# A nanobody against the strand face of a DUF1918 protein

This site poses a problem of mixed chemistry. Leucines and a tryptophan lie close to arginines, aspartates and histidines, so a binder has to cover greasy side chains while accommodating charges of both signs. The target was a DUF1918 domain-containing protein from Micrococcaceae, possibly one domain of a longer chain, and the binder was a 119-residue nanobody. All structures here were computed, and every verdict on binding rests on those predictions, not on measurement.

Target sequence: MPVDKNTVVHSCHELTAGDEIVARSMGSLVHRGRVAERVPDHGLFWIMDELSGGRRLLDMSDLEIVRVPSAAIPANTNTEQTAD

Starting nanobody: QVQLVESGGGLVQAGGSLRLSCAASGYTSSILFIGWYRQAPGKERELVAGIVIRRGSPYYADSVKGRFTISRDNAKNTVYLQMNSLKPEDTAVYYCAAHIYYGPNPEYWGQGTQVTVSS

In silico complex, binder last:
């Protein structure tokens, strides 16, 4: 169902292909993109960087992953999604 | 700037074994995960086995679980894929890839090595 606010993700099983995420390391945003593929049970998943379209493998054990509204919002504001 | 050199491919009869090597050099401290991928003619490249370097956590696709074993030699920055009980459907070009924590180039790939399993 639609995501209407930022949600911290604790497991790859909570992610679905197409989910928009930001990744933080030590409080700083280091990656942003759309989930492409997961490796369940290992904490690994691929994203497509929305700016460049490139693939990057992320490890949830090293990052704070936040799911954001599917209608992408500029990085300085992640406060709203018009659901449905 | 990570370089990967693969070796160990070849022709083997069904039921046989091969051991692939993936030697990494360059800025290897940046590597998150080394994966073995394979691509058969007319099919998409698929991840079959891999290892998270810092945790030592192995991954195996269901199609190879129990037959393939991944290991590494930290002193040599080399990852091995031991392939046992090979089947004709394992025939493919096998690639190793290094997936990077940070930086502008997220992935580095080897040249590929052919594995052919005949009956």
């Amino acid at each position: 169902m639609p995501v209407d606010k930022n949600t911290v993700v604790h497991s790859c099983h909570e992610l679905t292909a197409g989910d928009e995420i930001v990744a933080r390391s030590m409080g700083s945003l280091v990656h942003r993109g759309r989930v492409a593929e997961r490796v369940p049970d290992h904490g690994l998943f691929w994203i497509m960087d929305e700016l460049s379209g490139g693939r990057r493998l992320l490890d949830m054990s090293d990052l704070e992953i936040v799911r954001v509204p599917s209608a992408a919002i500029p990085a300085n504001t992640n406060t709203e999604q018009t659901a449905d | 700037q990570v370089q990967l050199v693969e070796s160990g491919g070849g022709l083997v009869q069904a039921g046989g074994s091969l051991r692939l090597s993936c030697a990494a050099s360059g800025y290897t401290s940046s590597i998150l995960f080394i994966g073995w991928y394979r691509q058969a003619p007319g099919k998409e490249r698929e991840l079959v086995a891999g290892i998270v370097i810092r945790r030592g956590s192995p991954y195996y696709a269901d199609s190879v679980k129990g037959r393939f074993t991944i290991s590494r030699d930290n002193a040599k920055n080399t990852v091995y894929l031991q392939m046992n009980s090979l089947k004709p459907e394992d025939t493919a070009v096998y690639y190793c890839a290094a997936h990077i924590y940070y930086g502008p180039n997220p992935e580095y790939w080897g040249q590929g090595t052919q594995v052919t399993v005949s009956s």

Residues are numbered sequentially along each chain, not by an antibody scheme. Substitutions are always in the binder. Each mutant was built on and compared with the parent sequence, meaning the best design up to that point.

## CDR1 and the target's leucines

The first mutant carried L32V, shortening a CDR1 leucine that lay against target L57, L58 and D59. Taken on its own, the substitution appeared to disfavor predicted binding. The mutant could not be placed reliably on the target, so its contacts were unknown, though valine may have left this surface less well covered.

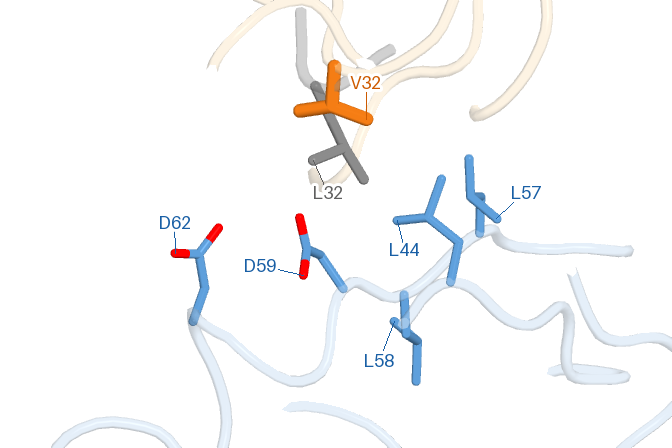
Binder L32V near target L57, L58 and D59, with the old side chain gray, the new one orange and target residues blue. Throughout, dashed lines are the polar contacts of just the one model drawn; the description keeps to bonds found in a majority of the models.

F33M and V52E came together. F33 in CDR1 had rested on target L44 and L57, and V52 in CDR2 on target L44. The pair was predicted to weaken the interface, and no dependable pose emerged. A carboxylate beside a leucine is a plausible liability, but the two substitutions could not be separated.

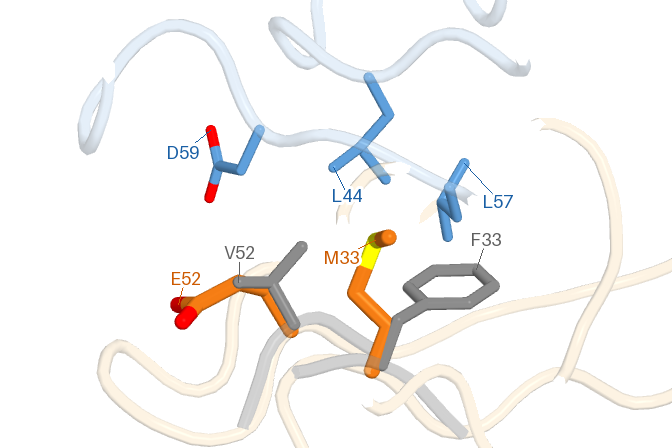
F33M and V52E overlaid on the parent's pose, near target L44, L57 and D59.

## CDR2, CDR3 and the polar rim

The next mutant combined F33W, R55I and Y59F. Besides F33 on the leucines, this changed binder Y59, which touched target V39 and H42, and binder R55, which formed a salt bridge with target D59 and hydrogen bonds to target S61 and the H42 backbone. The model marked it as a probably worse binder and left its placement uncertain. Isoleucine can make none of the arginine's polar contacts, which may have contributed.

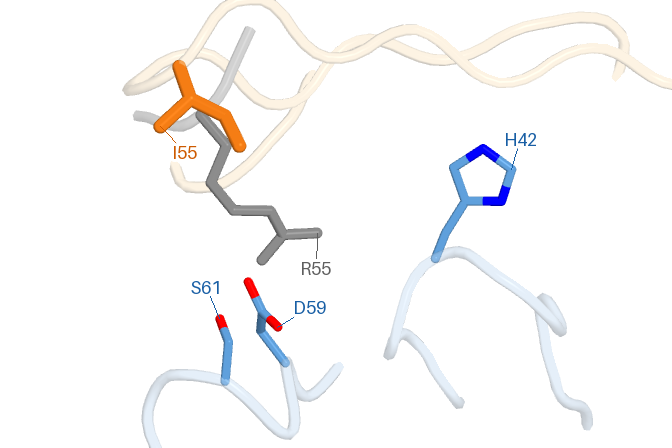
R55I overlaid on the parent's pose, near target H42, D59 and S61.

P58T, Y101R and P106Y followed. The backbone of binder P58 had hydrogen-bonded to target H42, while in CDR3, Y101 had bonded to target D62 and P106 had leaned on target R55 and R56. Given these substitutions, the mutant was expected to fall short of the parent sequence. Its docking was unresolved, although replacing both prolines might have loosened the loops.

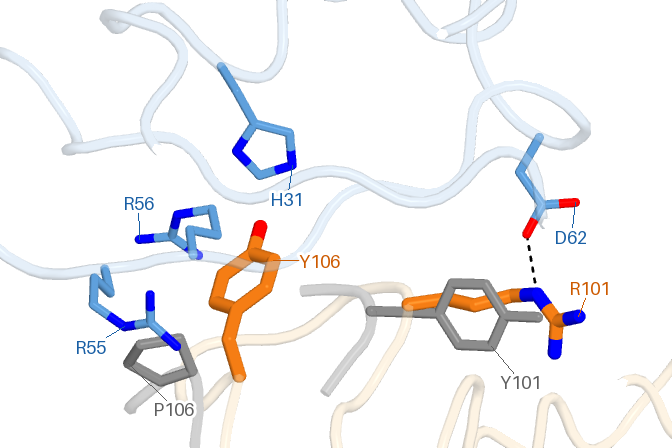
P106Y and Y101R near target H31, R55, R56 and D62.

Another mutant joined P58L and Y59G, both facing target H42, with G103D, at a glycine whose backbone bonded to target R56. Together they appeared to disfavor binding in the prediction, which gave no trustworthy pose. Adding or removing a glycine changes the shapes a loop can take, so the cause may have been conformational.

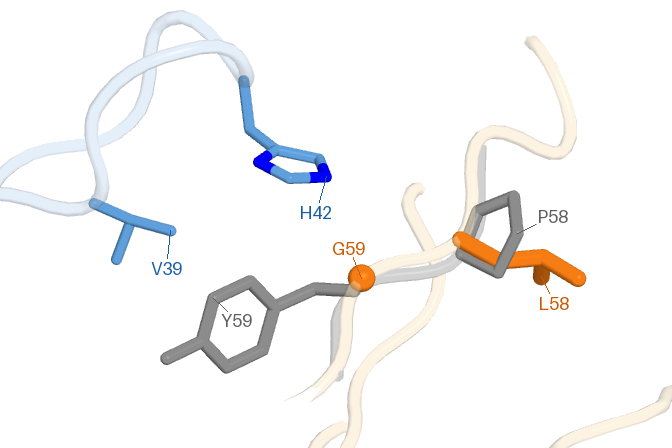
Y59G and P58L overlaid on the parent's pose, near target V39 and H42.

V52I added a methyl group to the valine touching target L44. The model said this left the interface about as strong as before. Isoleucine kept the L44 contact, suggesting room for the extra carbon but little reward for it. The starting design remained the parent sequence.

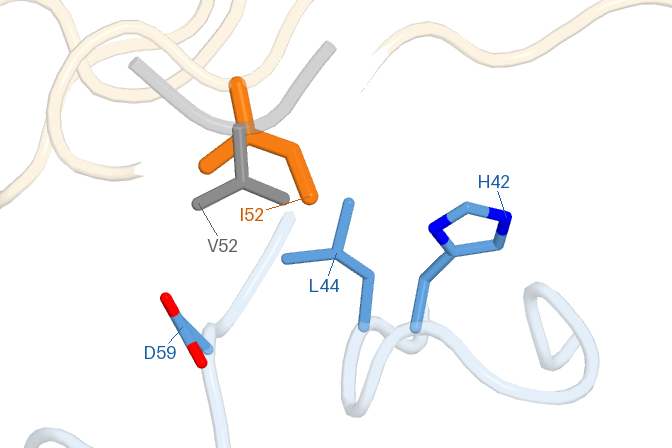
V52I near target H42, L44 and D59.

R55I was then paired with Y101N, replacing the arginine that held target H42, D59 and S61 and the tyrosine that bonded to target D62. The prediction was for a far worse binder, with no settled position on the target. Disturbing the partners of both aspartates at once was a likely reason.

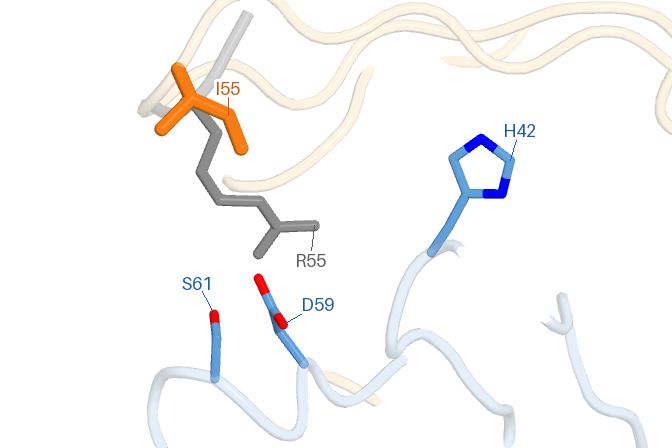
R55I overlaid on the parent's pose, beside target H42, D59 and S61.

R55G and Y101W altered the same partners of target D59 and D62. This mutant was expected to bind less well than the parent sequence, and its pose was also unreliable. Glycine offers no side chain to an aspartate, but the bulkier tryptophan could have shared the blame.

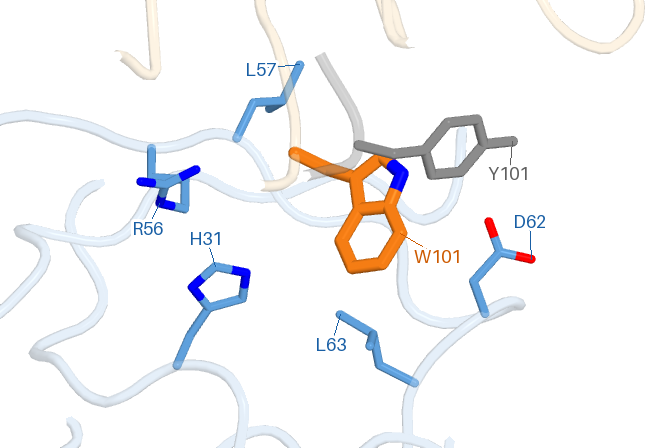
Y101W near target H31, R56, L57 and D62.

Y59L exchanged the CDR2 tyrosine lying on target V39 and H42 for leucine. Taken alone, it appeared to favor predicted binding, and the mutant became the parent sequence. Leucine touched only H42, and the backbone bond from binder P58 to that histidine disappeared. The thinner set of contacts did not explain the gain, though a smaller side chain may have let the rest of the nanobody sit better.

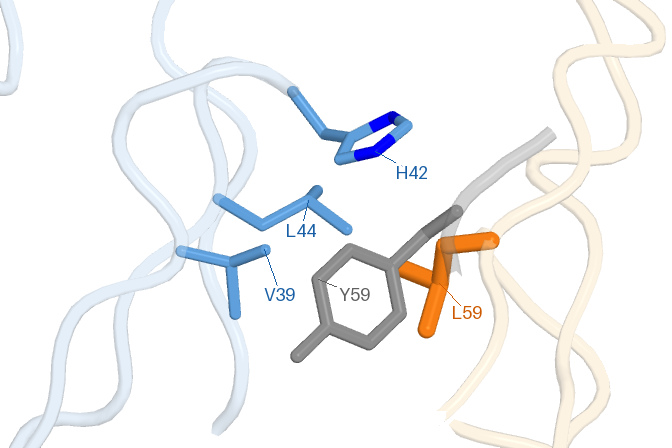
Y59L near target V39, H42 and L44.

## The strand around target R56 and L57

L32V was tried on this new background, where the leucine still met target L57, L58 and D59. The model again said it weakened the interface, and could not place the mutant with confidence. As a lone change, the shorter side chain seemed a poorer fit with either residue at binder position 59.

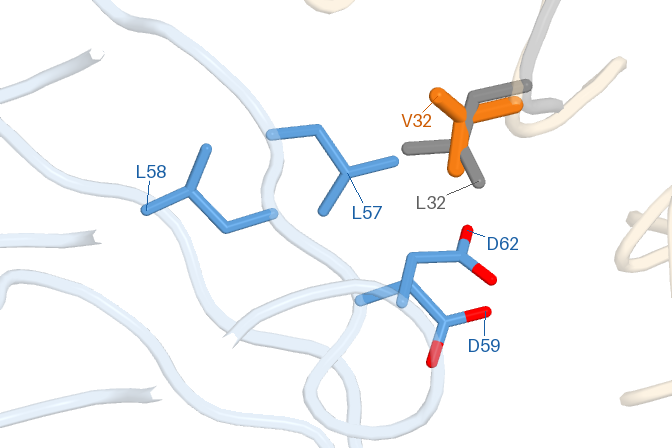
L32V beside target L57, L58, D59 and D62.

Y101K replaced a tyrosine that now rested against target D62 while its backbone bonded to target H31 and R56. The prediction made this a probably neutral change, and it was not kept. Lysine preserved the backbone bonds, which may have mattered more than the ring, but made no steady contact with D62.

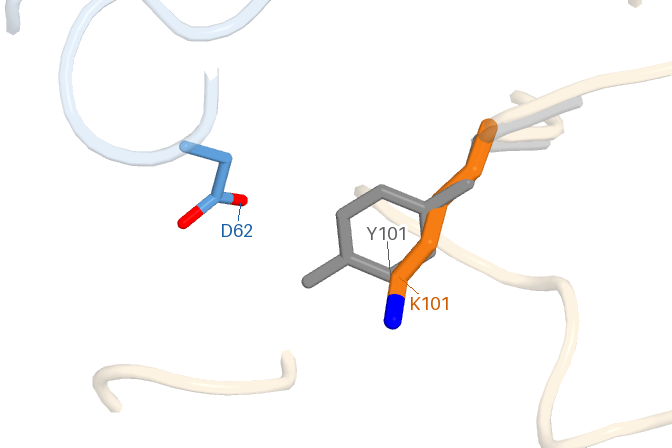
Y101K near target D62.

Y27L, Y101D and Y102T were introduced together. Y27 in CDR1 had no lasting target contact, Y101 sat as just described, and Y102 touched target V30 and hydrogen-bonded to target S25. The mutant was expected to trail the parent sequence. L27 stayed clear of the target, D101 lost the backbone bond to R56 and brought its negative charge close to D62, and T102 only grazed R56. Charge repulsion and the loss of Y102's contacts were both plausible costs.

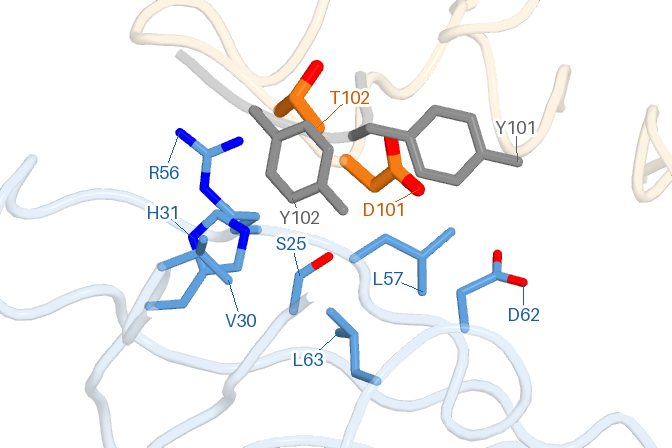
Y101D and Y102T near target S25, V30, H31, R56 and D62.

The next mutant paired F33M, at the phenylalanine on target L44 and L57, with P106G, at the proline on target R55 and R56. The pair appeared to favor modelled binding, and both were carried forward. Methionine kept only the L57 contact, glycine scarcely reached the arginines, and the hydrogen bonds from binder R55 to target S61 and from Y102 to target S25 were lost. However, binder E107 gained a hydrogen bond to target W46 and a salt bridge with target R55. Glycine may have freed CDR3 to bring that glutamate in, though neither substitution was tested alone.

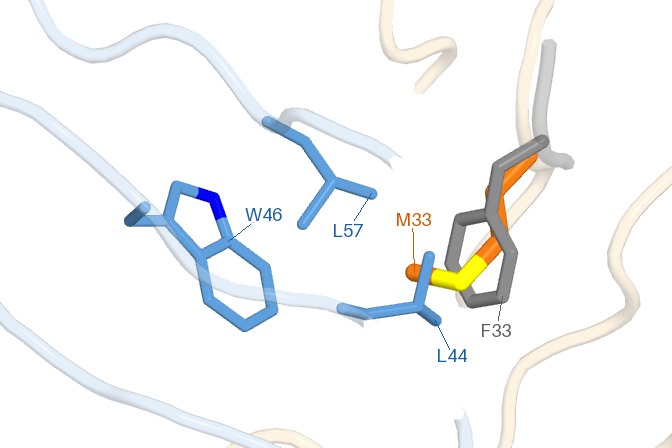
F33M near target L44, W46 and L57.

## The loops at target H42 and D62

L59W put a large ring system in place of the leucine touching target H42. The model said it greatly weakened the interface. Yet tryptophan reached target V39, P40 and H42, and the backbone bond from binder P58 returned. As with tyrosine, broader contact here went with a poorer prediction than leucine gave, perhaps because a bulky ring shifted the nanobody's seating.

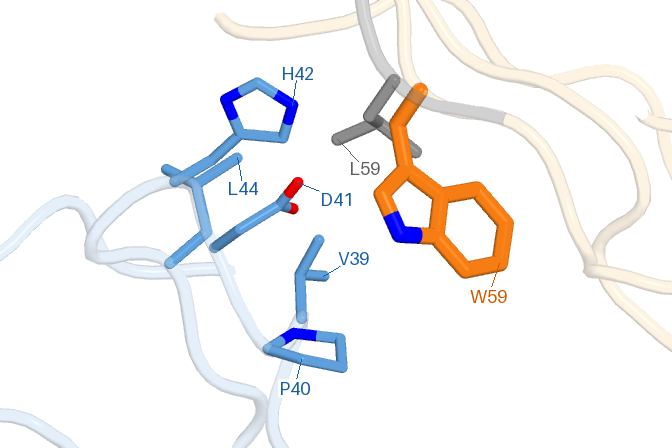
L59W near target V39, P40 and H42.

Y101K was revisited on the parent sequence carrying M33 and G106, where the tyrosine both touched and hydrogen-bonded to target D62 and kept its backbone bonds to target H31 and R56. This time the prediction was for a better binder, and lysine was retained. The backbone bonds persisted, and binder R55 regained target S61. Lysine showed no direct pairing with D62, so any electrostatic benefit was presumably longer in range. Its value evidently depended on the background.

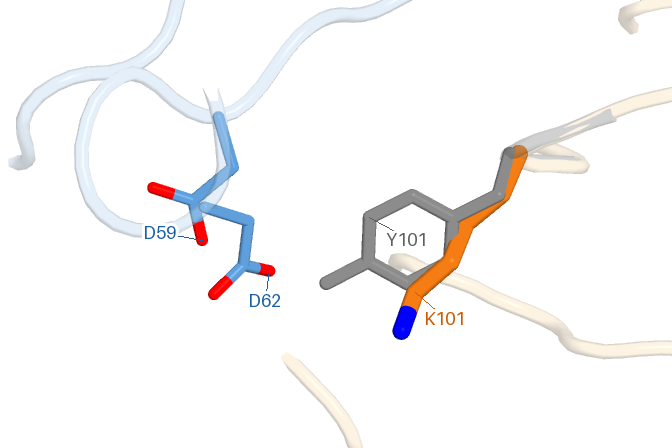
Y101K near target D59 and D62.

## The arginines on both sides of the interface

R55K, N105Q and G106D came as a set. Binder R55 held target H42, D59 and S61, while N105 brushed target R56 and G106 brushed target R55 and R56. The mutant was expected to fall far short of the parent sequence. K55 kept H42 and D59 but lost S61, Q105 still only skimmed R56, and D106 settled against R56. Binder E107 lost both target W46 and R55. That loss and lysine's more limited hydrogen bonding could each have contributed.

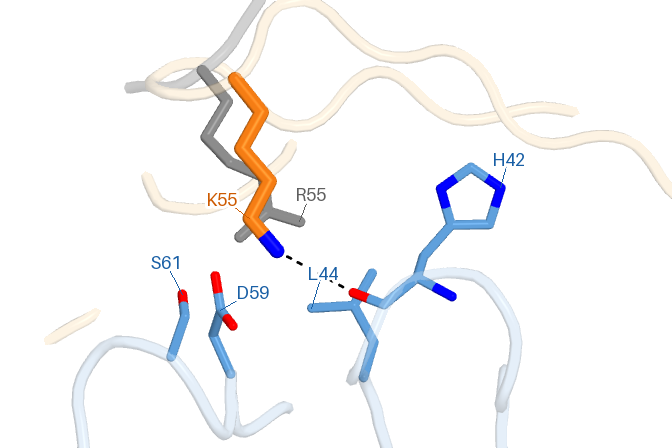
R55K near target H42, D59 and S61.

L32V, R54S and I100M were then combined. L32 lay on target L57, L58 and D59, R54 in CDR2 had no persistent contact, and the backbone of I100 in CDR3 bonded to target R56. Together they appeared to favor predicted binding, and all three entered the parent sequence. V32 touched only L57, S54 lightly met D59, and M100 kept the backbone bond. Binder K101 now formed a salt bridge with target D62, and the Y102 backbone bonded to target R56, suggesting a better-seated CDR3. Since L32V had twice fared worse alone, its companions may have offset it or changed what suited that position.

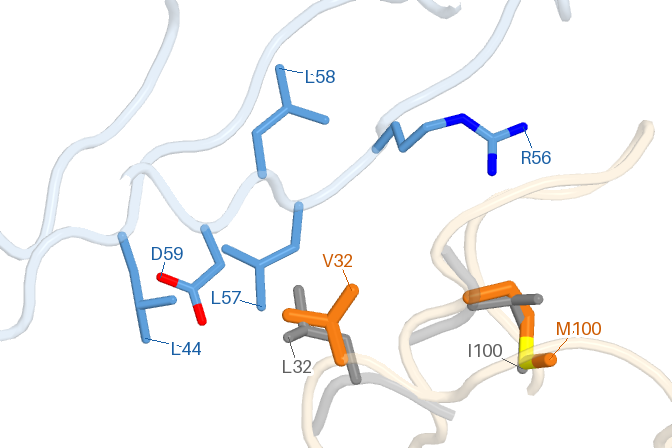
L32V and I100M near target L44, R56, L57, L58 and D59.

G106Y placed a ring where glycine had only just reached target R55 and R56. The model said it weakened the interface. Tyrosine hydrogen-bonded to target S52 and lay along target G54, R55 and R56, and binder Y102 recovered target S25. But binder M33 lost its contact with target W46, and E107 lost both W46 and R55. With proline, aspartate or tyrosine at 106, those E107 contacts were absent, suggesting that glycine made room for them.

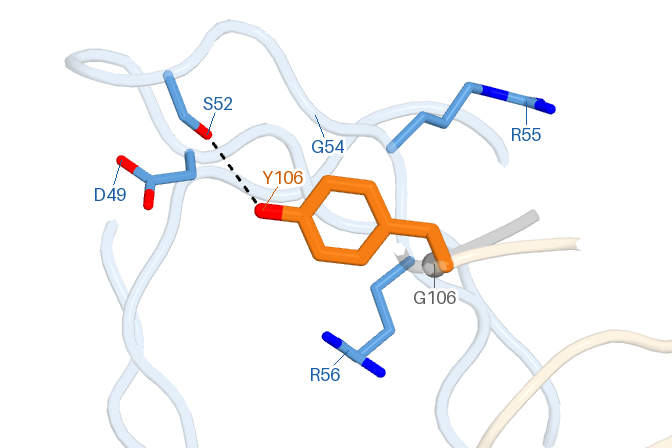
G106Y near target S52, G54, R55 and R56.

## What the target wants

The best design carried L32V, F33M, R54S, Y59L, I100M, Y101K and P106G. It was predicted to bind far better than the starting nanobody, with a confidently modelled interface.

Final nanobody: QVQLVESGGGLVQAGGSLRLSCAASGYTSSIVMIGWYRQAPGKERELVAGIVISRGSPLYADSVKGRFTISRDNAKNTVYLQMNSLKPEDTAVYYCAAHMKYGPNGEYWGQGTQVTVSS

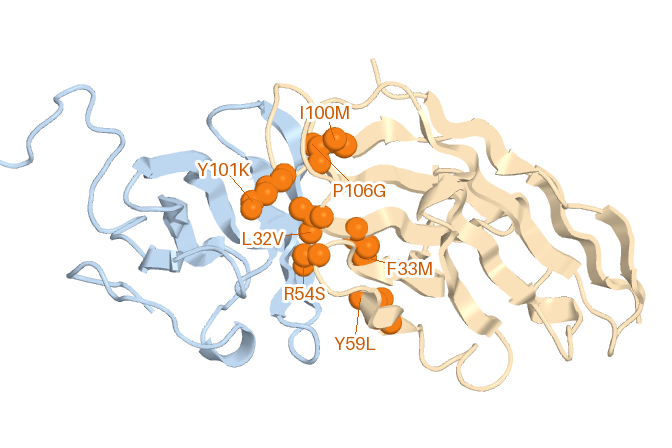
The final complex, with the target pale blue, the binder pale orange and side chains that differ from the start as orange spheres.

The predictions favored a largely nonpolar center, with binder V32, M33 and H99 covering target L57, and M33 and H99 also meeting target W46. Valine at 32 succeeded only alongside other substitutions. CDR3 supplied backbone hydrogen bonds from positions 100 to 103 to target R56 and from 101 to target H31, while the Y102 ring covered target V30.

Around that center, the predictions favored complementary charges: binder R55 for target D59, with further bonds to H42 and S61; binder K101 for target D62; and binder E107 for target R55, with a bond to W46. Every mutant that replaced binder R55 fared worse, although none changed it alone. Leucine at binder 59 and glycine at 106 suited the edges.

The modelled results argued against large rings at 59 and 106, even when they added local contacts. Less directly, they argued against an acid at 101 beside target D62, an acid at 52 beside target L44, and any change that drew binder E107 away from its partners.